Biochemist: The target is a bacterial dimethylsulfoniopropionate lyase family protein: MKKDIKYSVEVKDGYAFKGVGGLVIRTIHPEVNGSDQLGMGVVYMYPGEELPPHSHFNEEAYFILSGEGYMTVDDEEIELKKNLSVYMPAESVHYTKNTGNEPLIFICALSPAPIAK

The starting antibody Fv, numbered sequentially along each chain, is: VH: QVQLQESGPGLVKPSETLSLTCTVSGGSMRGFTFSWIRQPPGKGLEWIGYINSDGDTNYNPSLKSRVTISVDTAKNQFSLNLNSVTAADTAVYYCAREVGYIYDDAFIKPILYVWGQGTPVTVSS VL: DIVMTQSPLSLPVTPGEPASMSCRSSQSLLFSDDIYVLDWYLQKPGQSPQLLIYLASNRYSGVSDRFSGSGSGTNFTLKISRVEAEDVGVYYCMQYRQLPLTFGPGTKVDIK

Predicted starting complex, target first:
């Protein structure tokens, strides 16, 4: 059966929640816009906030919109800066921290989409 | 390629302090939590405690009065001190690195996914 | 402390055959919504433990699909669909639902 699909979602109309590492706004998700496999959202990680080392079955990518940060992906150290893309293979161990004095803002994309409650 | 390696004396006299160091190579300690686990000869595994890179610790209540775990991030090392040892403390001692899982916005408690090779310690009776 | 028990403590097997072992906890390992904080480790002879299954049923990266975990509440099962010689060792369950972390006594798998 075909679900109702929204082909575009503004951030203000996304599903916002306080995640472990910061404010998350889902815009592309089966429960938000009706996507099938794809998840995408925007993350706001405030100064000093971090997403502890973790892994999951989804592959994931970040695109940094603004701010400064530090990541590891399978122990590869990465300094985050505007316009950087970061790829996290399925089951990779990754860690993210805002190391600056401004919000670290990035797009996150996952396949498959995260499981919703 | 992160690797953990235990080091320290293999023989300790009763009533003295057992001191071990775990050296982390091929990866950073930053953001991670690290555990000590031991295994007496022919027996199962016992968790001793953990430390994160900020120095925050948690110890098994059965050992808490005798245990200190410390971290030196500049050396990429963390250490175990166990005071007043007896023959019951004879074991292989392992260090391990923890990682969590995030499942549907919840941080799931850590798994012990990278272990050192272990170092045998004998307490003479 | 959550007490973990395992059965059988010794499990002789023939290569090519299936194997099954169980783990029980003294209290529920439920974290939330069907998530159980129960992991399985294998310690091969002369080696340190290695992770096989996390959160009761998820295979860790690189672990053969011959291994499967299941269970809920206080009862958990690890199955090997076809035992191979390299599967010999002691299988431990562990809970991290609450501190202190506790392990079961192990199931020793040996070739007959």

Structural biologist: The structures and binding effects here are model predictions, so experiments might show something different.

Biochemist: Does heavy-chain F32W/Y101Q/F107I do anything to binding at all?

Structural biologist: Yes, it weakens predicted binding. Heavy-chain Y101 rests against target S55 and H56 and hydrogen-bonds to target E91, whereas glutamine offers only a hydrogen bond to S55. Heavy-chain W32 keeps phenylalanine's contacts with target P53 and V93, and heavy-chain 107 grazes target V20 either way. Losing the tyrosine ring may matter, but the variant doesn't isolate it.

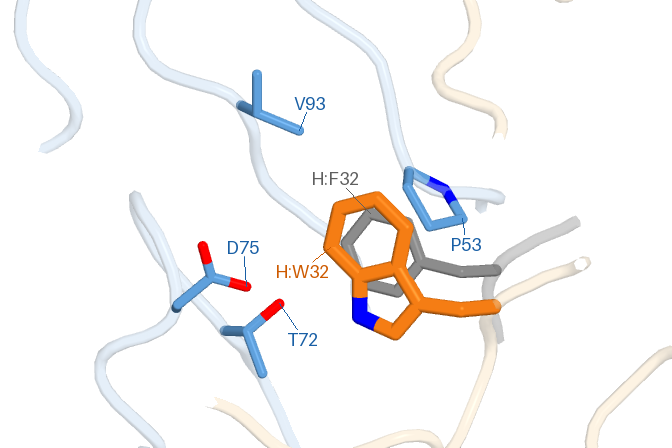
Heavy-chain F32W near target P53, T72, D75 and V93, with the old side chain gray, the new one orange and target residues blue. These views use one predicted model apiece and draw its polar contacts as dashes; the description keeps to bonds found in a majority of the models.

Biochemist: Give me a call on heavy-chain S28H/F32D/A106V: keep, cut, or indifferent?

Structural biologist: Cut; predicted binding worsens sharply, and the antibody can't be placed reliably. In the parent sequence, heavy-chain S28 and A106 only brush the target, while heavy-chain F32 covers target P53 and V93. A carboxylate on that nonpolar patch is my main suspect, though all three edits could contribute.

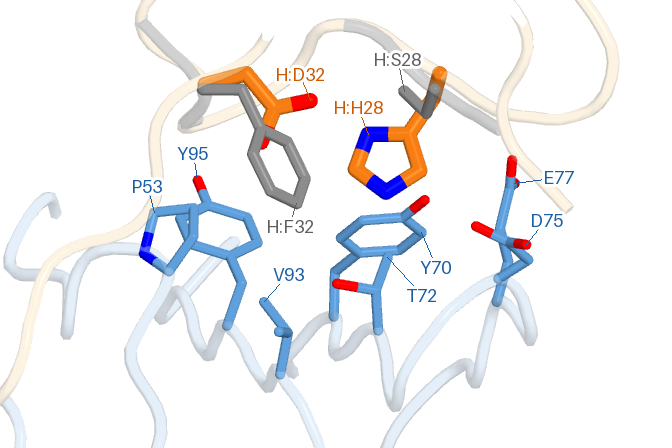
Heavy-chain S28H/F32D near target P53, Y70, D75, E77 and V93.

Biochemist: Should heavy-chain R97Y go into the affinity-maturation round?

Structural biologist: No; it seems to undermine modelled binding badly. Heavy-chain R97, at the base of CDR-H3, forms a salt bridge with target D75. The variant has no dependable structure to inspect, but tyrosine is neutral, so losing that charge pair is the likely cause.

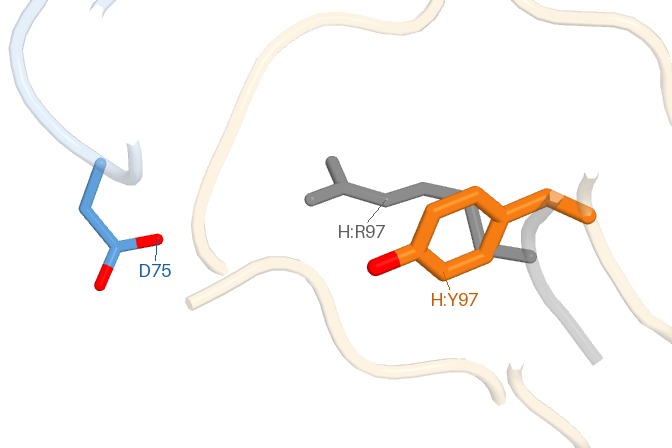
Heavy-chain R97Y beside target D75.

Biochemist: Does heavy-chain F32K affect binding?

Structural biologist: Yes, it greatly weakens predicted binding, leaving no convincing docked arrangement. Despite its long hydrocarbon stem, lysine is flexible and charged. It probably can't replace the flat ring that CDR-H1 lays against target P53 and V93.

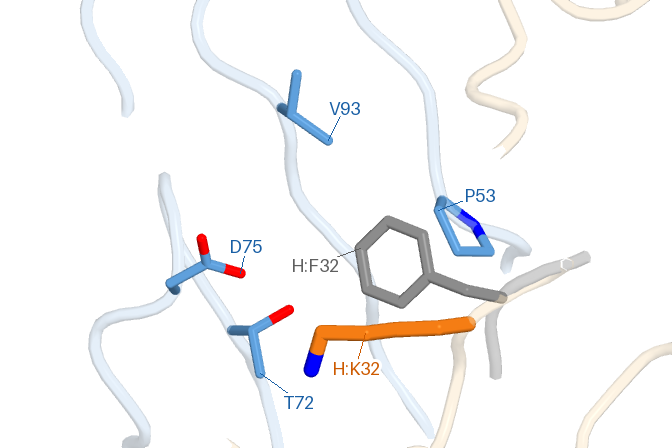
Heavy-chain F32K near target P53, T72, D75 and V93.

Biochemist: Your call on heavy-chain R97D: keep, cut, or indifferent?

Structural biologist: Cut; computed binding is far worse. The edit replaces the positive partner of target D75 with a short, negative side chain. Repulsion is plausible, although the complex is too uncertain to show it, and the tyrosine result suggests that losing arginine is damaging enough.

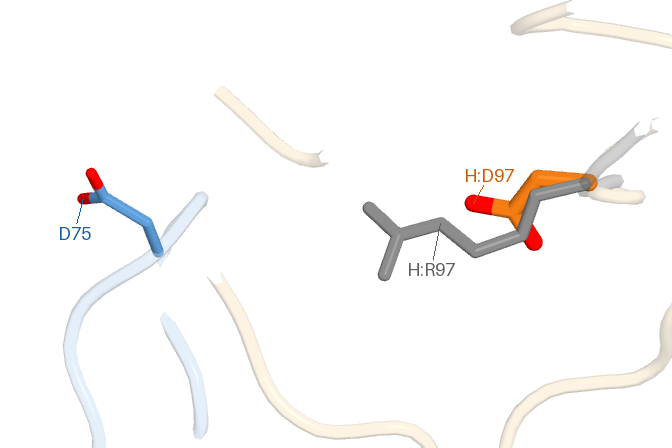
Heavy-chain R97D beside target D75.

Biochemist: Should heavy-chain S28E/G31D with light-chain S61Y go into the maturation round?

Structural biologist: No; predicted binding falls steeply, and no reliable complex emerges. Heavy-chain S28 lies near target D75 and E77, which could repel glutamate. Heavy-chain G31 skims target P53 and Y95, an unpromising place for a charge. Light-chain S61 sits against target E91, where tyrosine might be too bulky. I can't separate those possibilities.

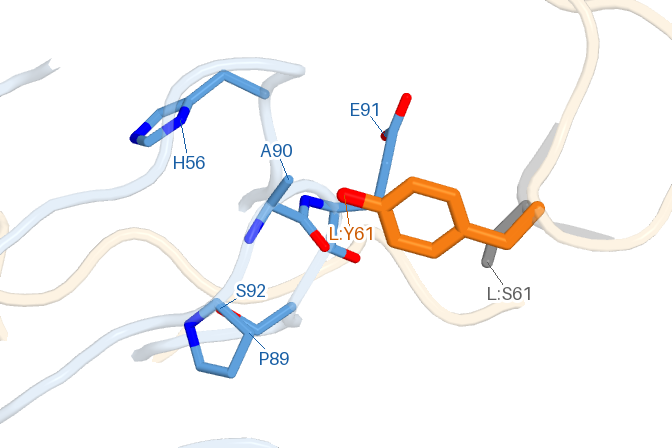
Light-chain S61Y, overlaid on the parent sequence's pose, near target H56, P89, A90, E91 and S92.

Biochemist: Does heavy-chain S28T/R30L/D104N do anything to binding?

Structural biologist: Yes, it strengthens predicted binding, and this variant becomes the parent sequence. Heavy-chain L30 contacts target Y95 as well as Y70, which arginine already reaches, and leucine plausibly suits those aromatic rings. Heavy-chain N104 keeps target K117 and adds I115. Heavy-chain T28 stays peripheral, adding a glancing contact with target T72, while heavy-chain V2 loses target D75. The broader packing may explain the gain, but the credit belongs to the set.

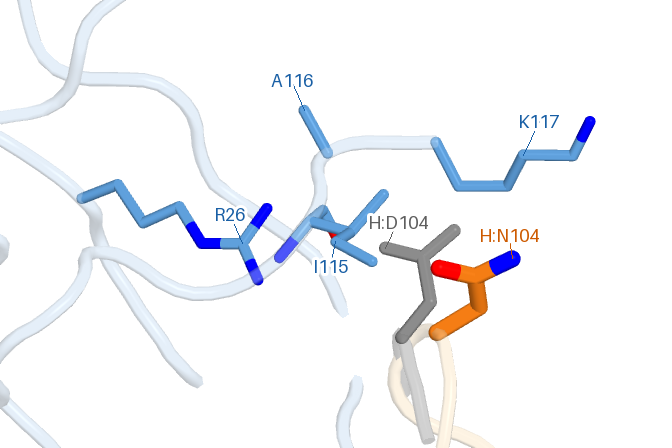
Heavy-chain D104N near target R26, I115, A116 and K117.

Biochemist: Heavy-chain Y103L: keep, cut, or indifferent?

Structural biologist: Keep; modelled binding improves, so it joins the parent sequence. Leucine actually makes less contact with target I115 than tyrosine does. Elsewhere in CDR-H3, heavy-chain N104 gains a hydrogen bond to target R26, while heavy-chain Y101 loses its packing with target S55 and H56, and heavy-chain D105 with target F17. The smaller residue may let the loop resettle, but these mixed changes don't clearly explain the gain.

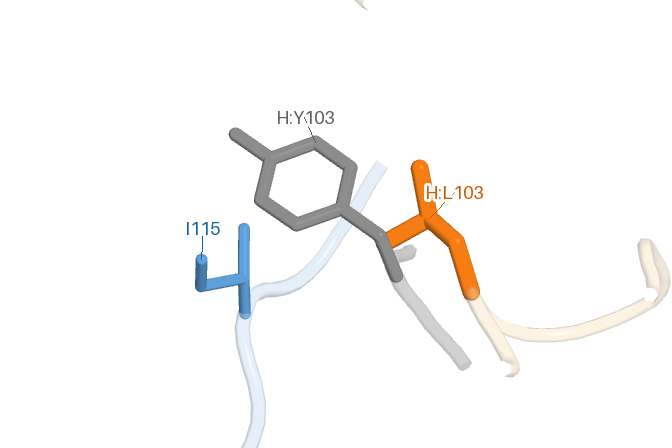
Heavy-chain Y103L beside target I115.

Biochemist: Should heavy-chain F32W, on its own, go into the round?

Structural biologist: No; it seems to undermine predicted binding severely. Tryptophan still meets target P53 and V93, and heavy-chain Y101 regains target H56, but heavy-chain L30 loses target Y70. I infer that the larger ring disturbs how CDR-H1 sits, so being aromatic may not be enough here.

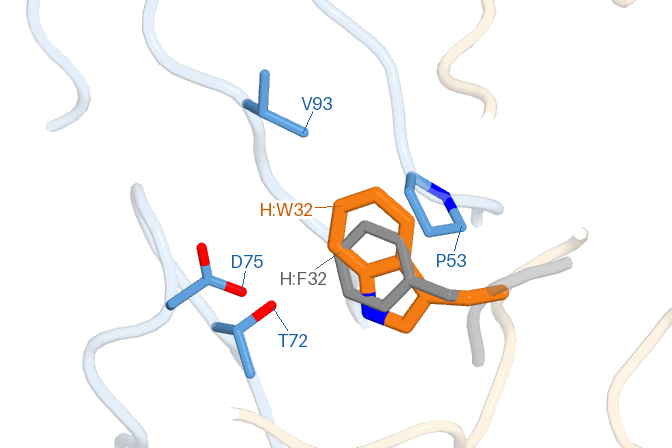
Heavy-chain F32W near target P53, T72, D75 and V93.

Biochemist: Does heavy-chain T28S/V99T/Y113D change binding at all?

Structural biologist: Yes, predicted binding is much weaker. Heavy-chain V99 lies against target H54 and V93, while the similarly shaped but polar threonine keeps only V93. Heavy-chain Y113 also leans on target V93, which aspartate scarcely reaches, and heavy-chain S28 makes no lasting contact. Heavy-chain N104 loses its bond to target R26. Heavy-chain Y101 gains contacts with target S55, H56 and the F57 backbone, apparently too little to offset the thinner nonpolar packing.

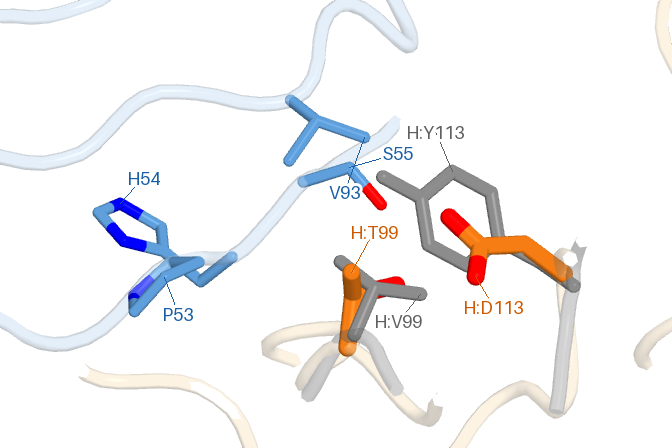
Heavy-chain V99T/Y113D near target P53, H54, S55 and V93.

Biochemist: Give me a call on heavy-chain A106V/P110G with light-chain D34G.

Structural biologist: Keep; computed binding improves, making this the parent sequence. None of the new residues touches the target consistently, and of the old ones only heavy-chain A106 grazes it, at V20. Heavy-chain Y101 regains target S55 and H56, but heavy-chain I102 loses target V20, heavy-chain N104 loses its bond to target R26, and heavy-chain D54 approaches the like-charged target E50. The glycines may let the loops adopt a more suitable shape, but the contacts leave the gain unexplained.

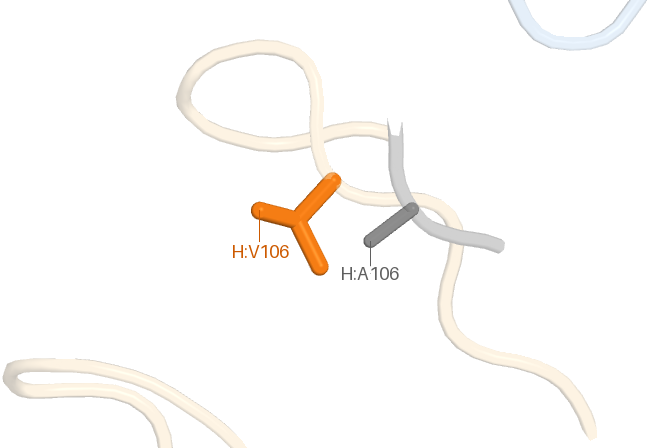
Heavy-chain A106V, with the previous binder overlaid on the new pose and no target residue close enough to draw.

Biochemist: Should heavy-chain G26R/F32G/V99L go into the maturation round?

Structural biologist: No; it is expected to hurt binding badly. Without its ring, heavy-chain 32 loses target V93 and only skims P53. Heavy-chain R26 makes just the same faint contact with target D75 as glycine, and heavy-chain L99 retains target H54 and V93. Heavy-chain Y101 and I102 gain packing with target E91 and H56, respectively. The missing phenylalanine is the likeliest cause, given the single edits there.

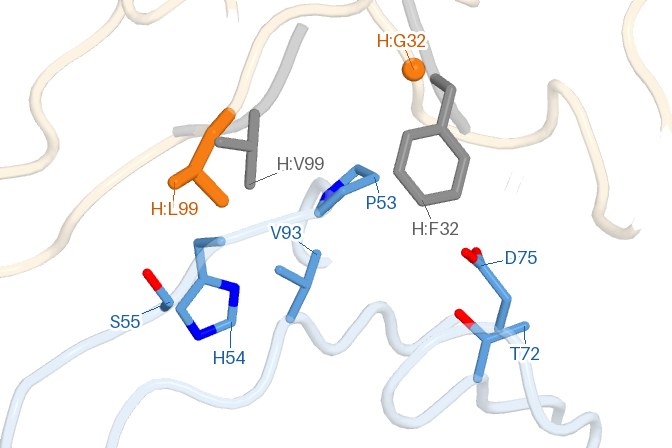
Heavy-chain F32G/V99L near target P53, H54, S55 and V93.

Biochemist: Does heavy-chain G100D do anything to binding?

Structural biologist: Yes, it weakens predicted binding a great deal. Heavy-chain G100 forms backbone hydrogen bonds with the backbones of target P53 and S55. Aspartate keeps them and adds contact with target H54, while heavy-chain F107 gains target L51, so lost contacts aren't the explanation. Perhaps such a close backbone pairing strains a larger residue or partly buries its charge.

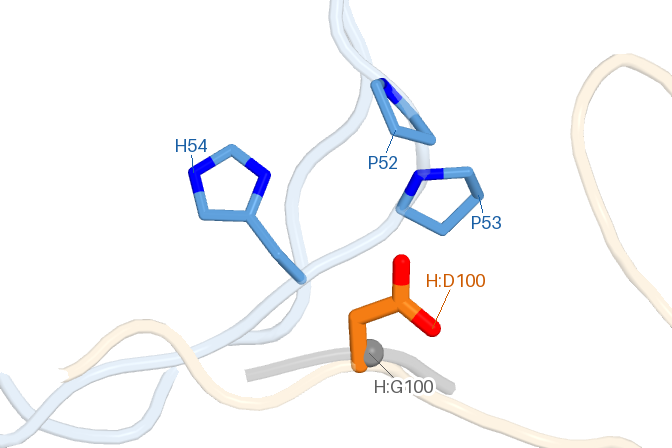
Heavy-chain G100D near target P52, P53 and H54.

Biochemist: Heavy-chain T28V/R97H/Y113E: keep, cut, or indifferent?

Structural biologist: Cut; modelled binding worsens sharply. Heavy-chain H97, shorter than arginine and mostly neutral, loses the salt bridge to target D75, and heavy-chain E113 hardly reaches target V93. Heavy-chain V28 gains packing against target E77, and the heavy-chain Q1 backbone hydrogen-bonds to target D75. The broken bridge probably matters, as with the other arginine replacements, though the lost tyrosine may contribute.

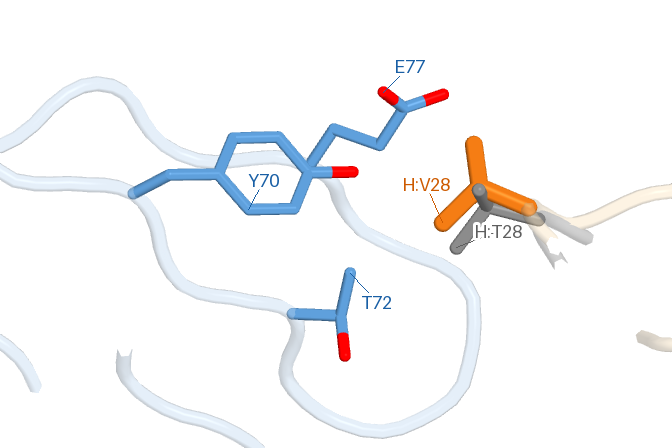
Heavy-chain T28V near target Y70, T72 and E77.

Biochemist: Which design comes out best overall?

Structural biologist: The one carrying heavy-chain S28T/R30L/Y103L/D104N/A106V/P110G and light-chain D34G. It has a confidently modelled interface and is predicted to bind far better than the start: VH: QVQLQESGPGLVKPSETLSLTCTVSGGTMLGFTFSWIRQPPGKGLEWIGYINSDGDTNYNPSLKSRVTISVDTAKNQFSLNLNSVTAADTAVYYCAREVGYILNDVFIKGILYVWGQGTPVTVSS VL: DIVMTQSPLSLPVTPGEPASMSCRSSQSLLFSDGIYVLDWYLQKPGQSPQLLIYLASNRYSGVSDRFSGSGSGTNFTLKISRVEAEDVGVYYCMQYRQLPLTFGPGTKVDIK

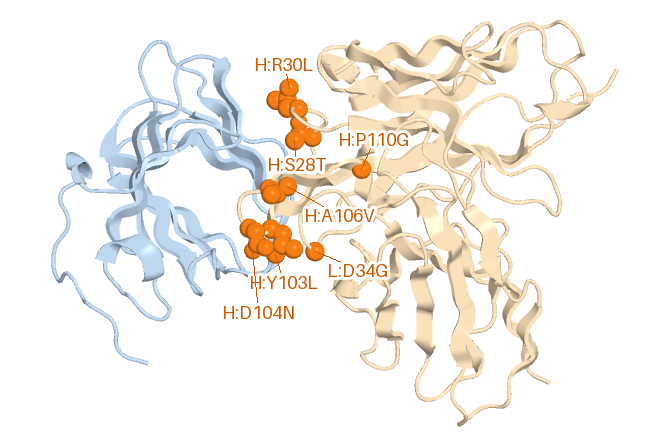
The whole final complex, with the target pale blue, the binder pale orange and side chains that differ from the start as orange spheres.

Biochemist: So what does this target want from a binder?

Structural biologist: The predictions favor nonpolar cover over target P53, H54 and V93, supplied by heavy-chain F32, V99 and Y113. They also favor arginine at heavy-chain 97 opposite target D75, and glycine at heavy-chain 100 for backbone pairing. Single edits support heavy-chain F32, R97 and G100, and leucine over tyrosine at heavy-chain 103, which ends up against target F57. Heavy-chain V99, Y113 and L30, the last against target Y70, have support only from combined edits.

Around that core, heavy-chain Y101 and I102 follow target residues 54 to 57, heavy-chain F107 covers target V20, P52 and H54, heavy-chain D105 pairs with target R26, and light-chain Y54 hydrogen-bonds to target E91.

The predictions argue against charge or a big size change at heavy-chain 32, replacing heavy-chain R97, aspartate at heavy-chain 100 and, less certainly, acidic residues at heavy-chain 113. Their gains come from keeping the core and adjusting the loop positions around it.